Client: A proline at the head of a helix stands out in this site on our target, a plasmid stabilization system protein from Acinetobacter.

The target sequence is: MKVIFTKQAENDLEQIADFIALDNPIRALSFIKELEQKSLAIADMPKAFPIVSELPELNIRRRVYQNYSIFFCIEVEGIFIVRILNSTMNYTALFES

The starting minibinder, 63 residues long, is: EILKELFRFLDRFFSDDPDLSERFLSIAKRILKIVRRRSSISSEDEESYEKIAKKLRRRLEKQ

Computed backbone of the complex, before any changes:
């Protein structure tokens, strides 16, 4: 099953990298690679990750890695990585606004 | 220093993972530029920067 990053998810990765690179550019690169790998591995068992309970009607699922949440949905075309956000963020507003 | 460590780190990625994604390479290019602008760059560091930047450009180009 194919994993597809949306433009928003790619921008999220850039912002995460920029933030970490303020103090540790090497860790920024290694962490982005880790997030990418965790995102790609969703295809192994996509339904193993829970639907976001606050937004059940959207069928968005979440995989947690360290301080970040990888939000994705399962479509006919493949698995779409829709956002990658800090786990403490109030993400419901981003999906509904 | 941080710039030389970054060059060594990227060089290992290019050697160890031939299938680096376009998105990773684009972010790596972005971070390399940020670090270069923040650093006092010697002739040696400038040569190393150009070597890495050339590798990034080649990977981002289609065959």
């Amino acid at each position: 099953m194919k994993v597809i990053f949306t433009k928003q998810a790619e921008n999220d990765l850039e912002q995460i990298a920029d933030f970490i690179a303020l103090d540790n550019p090497i860790r920024a690169l290694s962490f982005i690679k880790e997030l990418e790998q965790k995102s790609l591995a969703i295809a192994d068992m996509p339904k193993a990750f829970p639907i976001v309970s606050e937004l059940p009607e959207l069928n968005i699922r979440r995989r947690v890695y360290q301080n970040y949440s990888i939000f994705f949905c399962i479509e006919v075309e493949g698995i779409f990585i829709v956002r990658i956000l800090n786990s403490t963020m109030n993400y419901t507003a981003l999906f509904e606004s | 220093e941080i710039l030389k460590e970054l060059f060594r780190f990227l060089d290992r990625f290019f050697s160890d993972d031939p299938d680096l994604s376009e998105r990773f390479l684009s972010i790596a290019k972005r971070i390399l530029k940020i670090v270069r602008r923040r650093s006092s760059i010697s002739s040696e560091d400038e040569e190393s920067y150009e070597k890495i930047a050339k590798k990034l450009r080649r990977r981002l180009e289609k065959q």

Consultant: That is the target's Pro25, next to a hydrophobic patch flanked by charged residues. All structures and binding effects here are predictions from evaluating modelled interfaces, not measurements. Each design is compared with its parent, the best design so far.

Client: What does Arg23 to Leu do? This arginine, on the binder's second helix, rests against target Phe5 and forms salt bridges with Glu10 and Glu36.

Consultant: It is predicted to be harmless, but offers no gain, so the parent stays. Leucine touches target Phe5 and Glu10, and added packing elsewhere may offset the lost salt bridges.

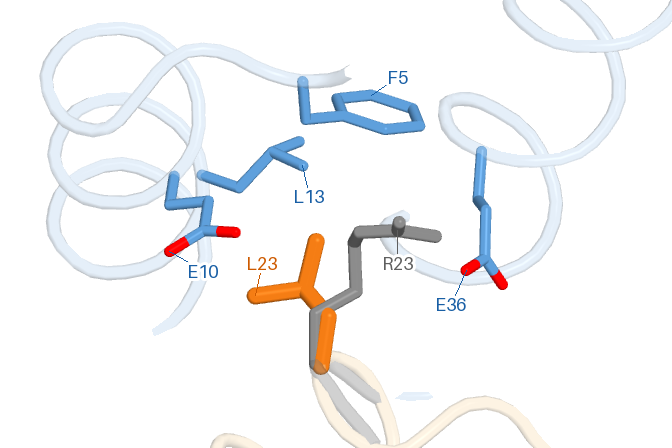
Binder Arg23 to Leu, with the old side chain gray, the new one orange, and target Phe5, Glu10, Leu13 and Glu36 blue. Dashes in these pictures mark polar contacts in a single prediction; the description keeps to bonds found in a majority of the models.

Client: And Ile2 to Val, where the binder's first helix meets target Pro25?

Consultant: Predicted binding is about the same, and isoleucine stays. Valine still reaches the proline, so the extra carbon seems dispensable.

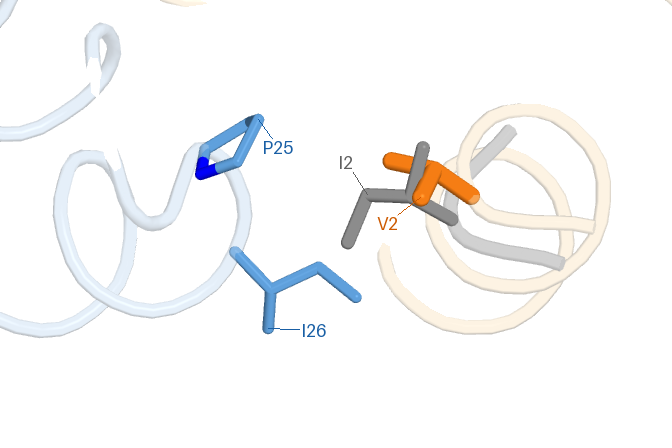
Binder Ile2 to Val, beside target Pro25 and Ile26.

Client: In the binder's loop, Ser21 hydrogen-bonds to target Glu36. What about Ser21 to Asn?

Consultant: That is a large predicted loss. The binder cannot be placed reliably, so there are no new contacts to interpret. Perhaps this spot needs serine's short reach.

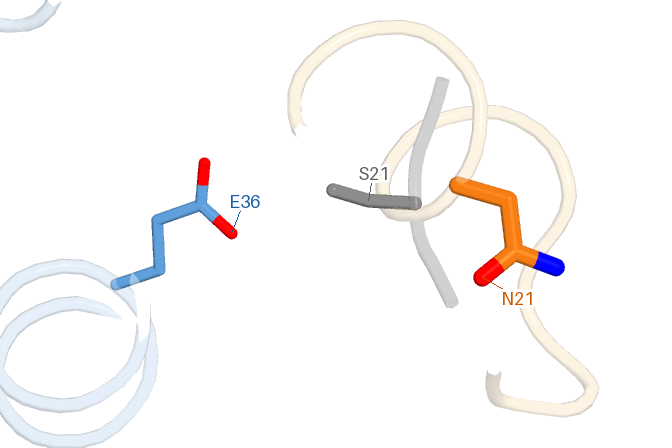
Binder Ser21 to Asn, near target Glu36.

Client: How does Leu6 to Arg fare? The leucine, on the first helix, lies against target Ile26.

Consultant: This design is a poorer predicted binder. Its position on the target is uncertain, though a charge plausibly suits this hydrophobic patch badly.

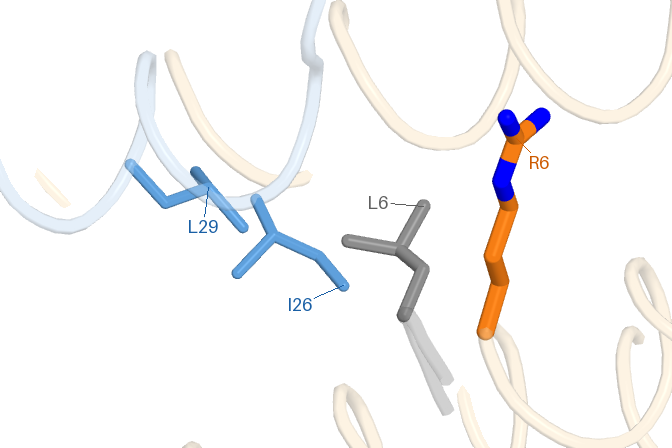
Binder Leu6 to Arg, with target Ile26 and Leu29.

Client: And Leu6 to Gln, at that same contact with target Ile26?

Consultant: The modelled interface deteriorates, so leucine remains. Glutamine still touches Ile26 and contacts appear elsewhere, but binder Ile2 loses target Pro25 and binder Phe9 loses target Leu29. A polar group may unsettle the packing here.

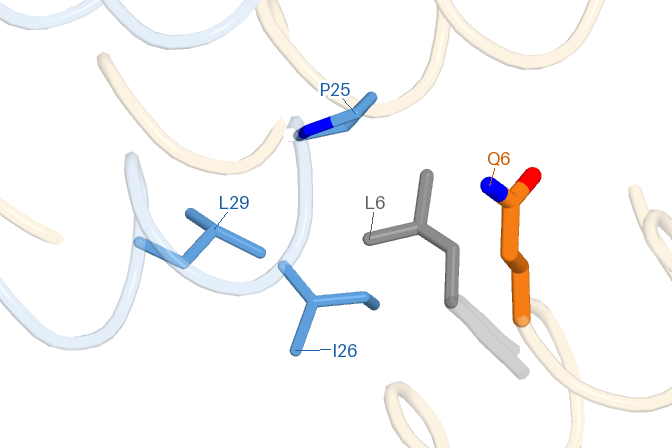
Binder Leu6 to Gln, with target Pro25, Ile26 and Leu29.

Client: Binder Glu22, on the second helix, has no lasting contact with the target. What comes of Glu22 to Arg?

Consultant: A predicted gain, and this design becomes the parent. Arginine makes no consistent contact either, and binder Leu6 slips from target Ile26, so contacts don't explain it. Reversing the charge might suit the acidic target surface in this region.

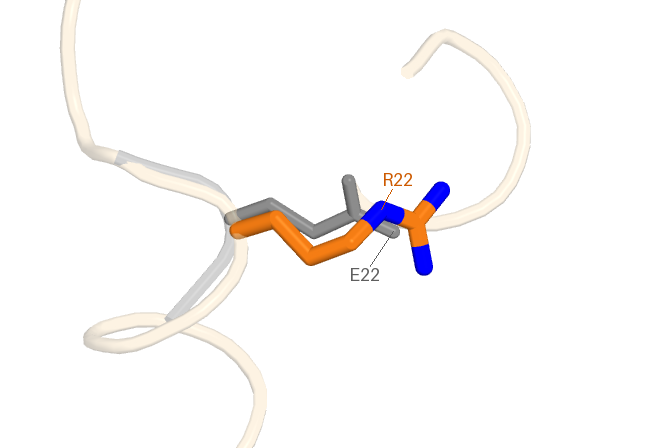
Binder Glu22 to Arg, with no target residue near enough to show.

Client: What about Glu5 to Asp? That glutamate, on the first helix, only grazes target Ile26.

Consultant: The replacement is neutral in the prediction and is not kept. Aspartate grazes Ile26 too, and retaining the charge at this edge probably disturbs little.

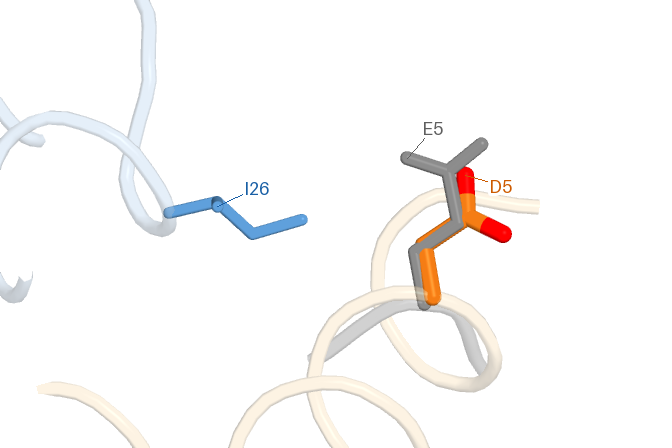
Binder Glu5 to Asp, near target Ile26.

Client: On the second helix, binder Phe24 sits against target Leu29 and Lys33. What does Phe24 to Trp do?

Consultant: The modelled interface improves, and Trp24 joins Arg22 in the parent. Tryptophan keeps those contacts, reaches target Ile32 and hydrogen-bonds to the backbone of Leu29. Binder Ala28 also meets Leu29, as binder Leu10 leaves it. The likely advantage is a broader ring with an NH donor, which phenylalanine lacks.

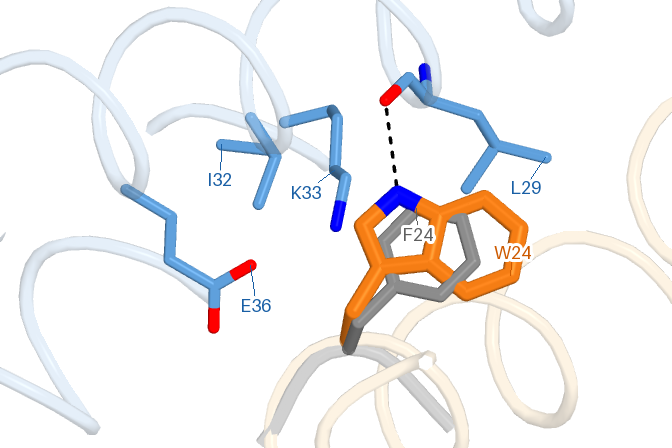
Binder Phe24 to Trp, among target Leu29, Ile32, Lys33 and Glu36.

Client: Back at the glutamate that skims target Ile26, how about Glu5 to Ile?

Consultant: It is predicted to be very harmful, although isoleucine now packs against Ile26. Since aspartate is tolerated, this probably exposed position may need charge or polarity more than another contact.

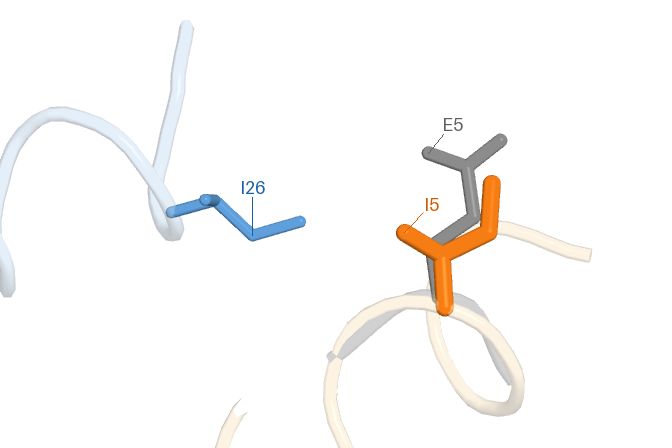
Binder Glu5 to Ile, beside target Ile26.

Client: And Arg23 to Phe, replacing the arginine that touches target Phe5 and pairs with Glu10 and Glu36?

Consultant: That gives a far poorer predicted binder. The ring lies against target Glu10, Leu13 and Ile32, without salt bridges. Binder Ser21 loses its hydrogen bond, and that of binder Trp24 shifts from target Leu29 to Glu36. Leucine's neutral result in the earlier parent suggests this wider rearrangement matters, beyond the lost charge.

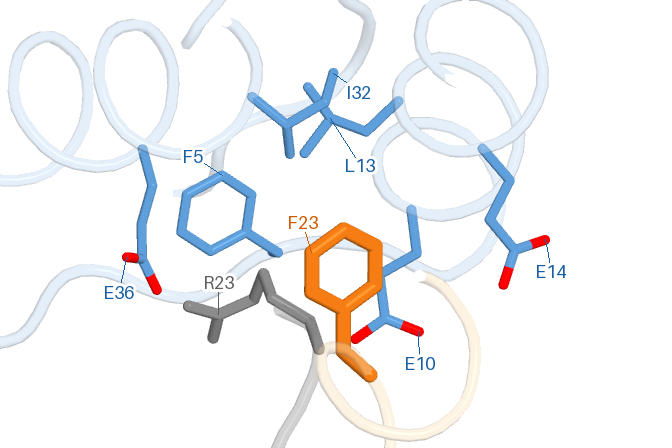
Binder Arg23 to Phe, with target Phe5, Glu10, Leu13, Glu14, Ile32 and Glu36.

Client: What happens with Ile2 to Phe, at the contact with target Pro25?

Consultant: The modelled interface deteriorates sharply. Phenylalanine still touches the proline and binder Leu6 regains target Ile26, but binder Ala28 loses target Leu29. With valine tolerated, I suspect the ring's bulk shifts the helices.

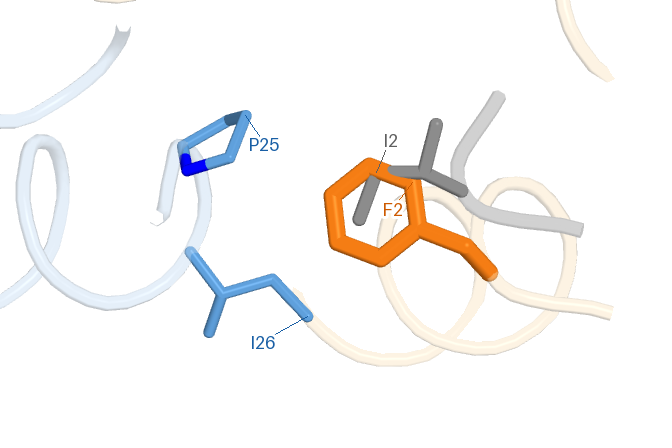
Binder Ile2 to Phe, beside target Pro25 and Ile26.

Client: Binder Phe13, on the first helix, leans on target Lys33. What about Phe13 to Gln?

Consultant: It is predicted to be helpful, and the parent now carries Gln13, Arg22 and Trp24. Glutamine hydrogen-bonds to Lys33. Its amide oxygen offers the lysine's charged tip a partner, which probably suits this spot better than a ring.

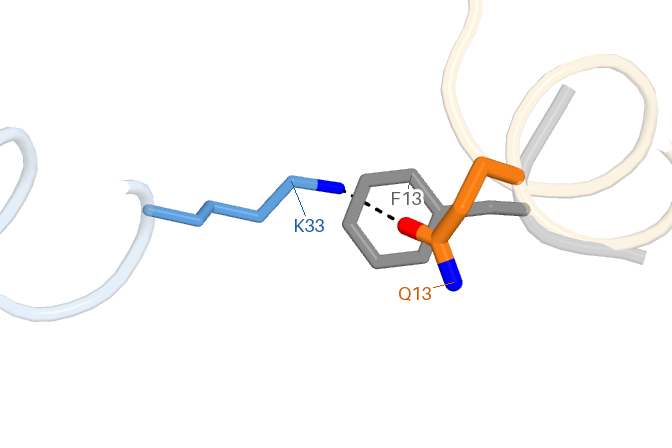
Binder Phe13 to Gln, next to target Lys33.

Client: And Ile27 to Leu, where the second helix touches target Leu13 and Glu14?

Consultant: Predicted binding holds level, so the parent stands. Leucine keeps target Glu14 and trades Leu13 for Ile32, which binder Trp24 stops touching. The packing seems merely redistributed.

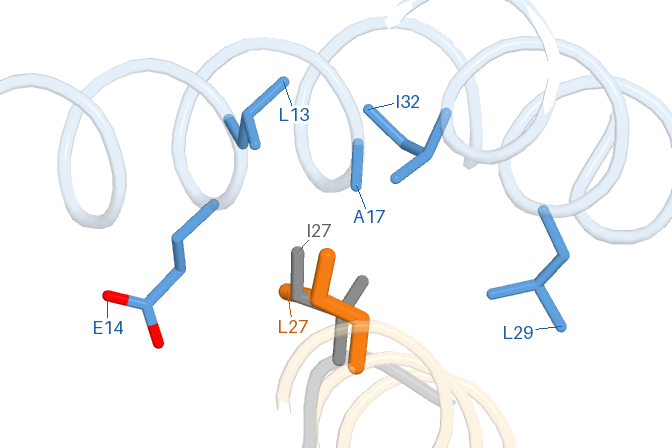
Binder Ile27 to Leu, among target Leu13, Glu14, Ala17, Leu29 and Ile32.

Client: How does Arg23 to Met fare? In this parent, the arginine still meets target Phe5, Glu10 and Glu36.

Consultant: The predicted loss is large. Methionine touches target Glu10 and Leu13, but the arginine's salt bridges go, as do the loop's links from binder Asp17 to target Lys33 and from binder Ser21 to target Glu36. Phenylalanine also costs that serine bond, whereas leucine spares it, which may explain their different outcomes, though the parents differ too.

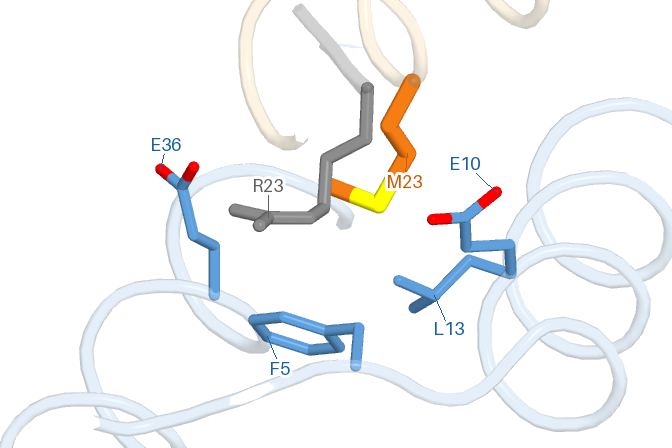
Binder Arg23 to Met, with target Phe5, Glu10, Leu13 and Glu36.

Client: What about Gln13 to Tyr, where glutamine hydrogen-bonds to target Lys33?

Consultant: That is predicted to be harmful, and glutamine stays. Tyrosine rests on the lysine without the hydrogen bond, much as phenylalanine does, supporting the idea that this bond matters.

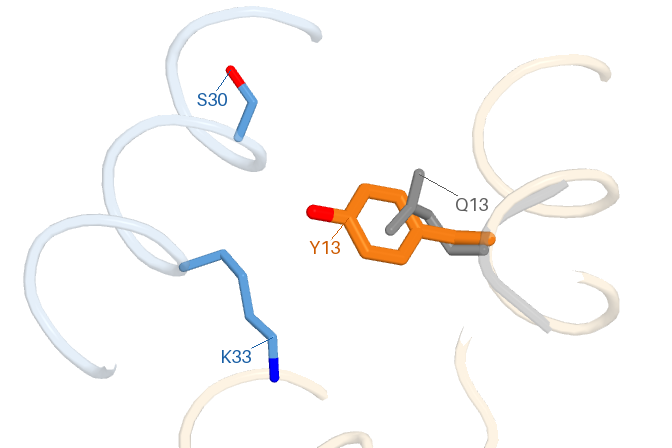
Binder Gln13 to Tyr, near target Ser30 and Lys33.

Client: And Leu6 to Trp? The leucine now only brushes target Ile26 and Leu29.

Consultant: This design is a much poorer predicted binder. Tryptophan covers target Pro25, Ile26 and Leu29, and binder Arg38 bonds to the backbone of target Leu22, but binder Ile2 loses Pro25. Glutamine brings those same shifts in Arg38 and Ile2, so both replacements may tilt the binder unfavorably.

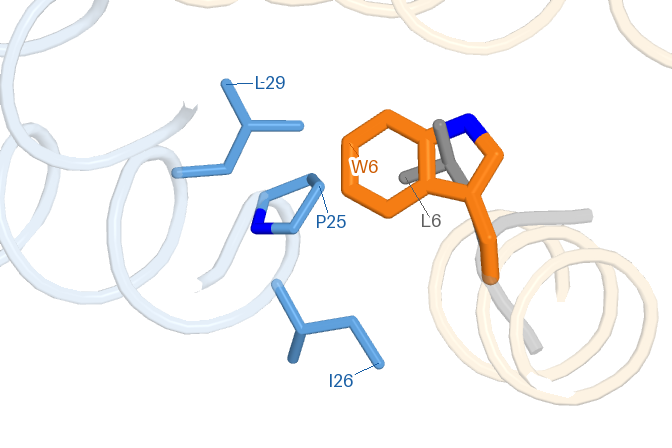
Binder Leu6 to Trp, with target Pro25, Ile26 and Leu29.

Client: Which design is best overall?

Consultant: The one combining Glu22 to Arg, Phe24 to Trp and Phe13 to Gln. It is a far better predicted binder than the start, with a confidently modelled interface.

Its sequence is: EILKELFRFLDRQFSDDPDLSRRWLSIAKRILKIVRRRSSISSEDEESYEKIAKKLRRRLEKQ

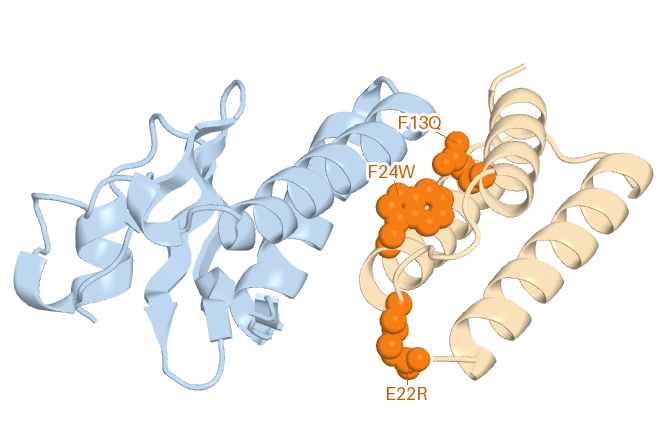
The final complex, with the target pale blue, the binder pale orange and the changed side chains as orange spheres.

Client: So what does this target want from a binder?

Consultant: The predictions favor a hydrophobic center with polar partners around it. At binder position 24, they favor tryptophan, which packs against target Leu29, Ile32 and Lys33 while bonding to the backbone. Modest aliphatic side chains suit positions 2 and 27. Binder Phe9, Ile31 and Val35 complete the cover over target Pro25, Ile26 and Leu29, though no replacement tests them.

Around that center, they favor binder Gln13 for target Lys33, Ser21 for target Glu36, and Arg23 for target Glu10 and Glu36, although leucine at 23 is tolerated in the starting design. Binder Asp17 and Arg30, also unvaried, add salt bridges, and arginine is preferred to glutamate at 22 without a steady contact.

They disfavor aromatic rings at binder positions 2 and 13, asparagine at 21, phenylalanine or methionine at 23, and arginine, glutamine or tryptophan in place of Leu6. Position 5 does better acidic than as isoleucine, so extra hydrophobic contact at the rim is no assurance of a predicted gain.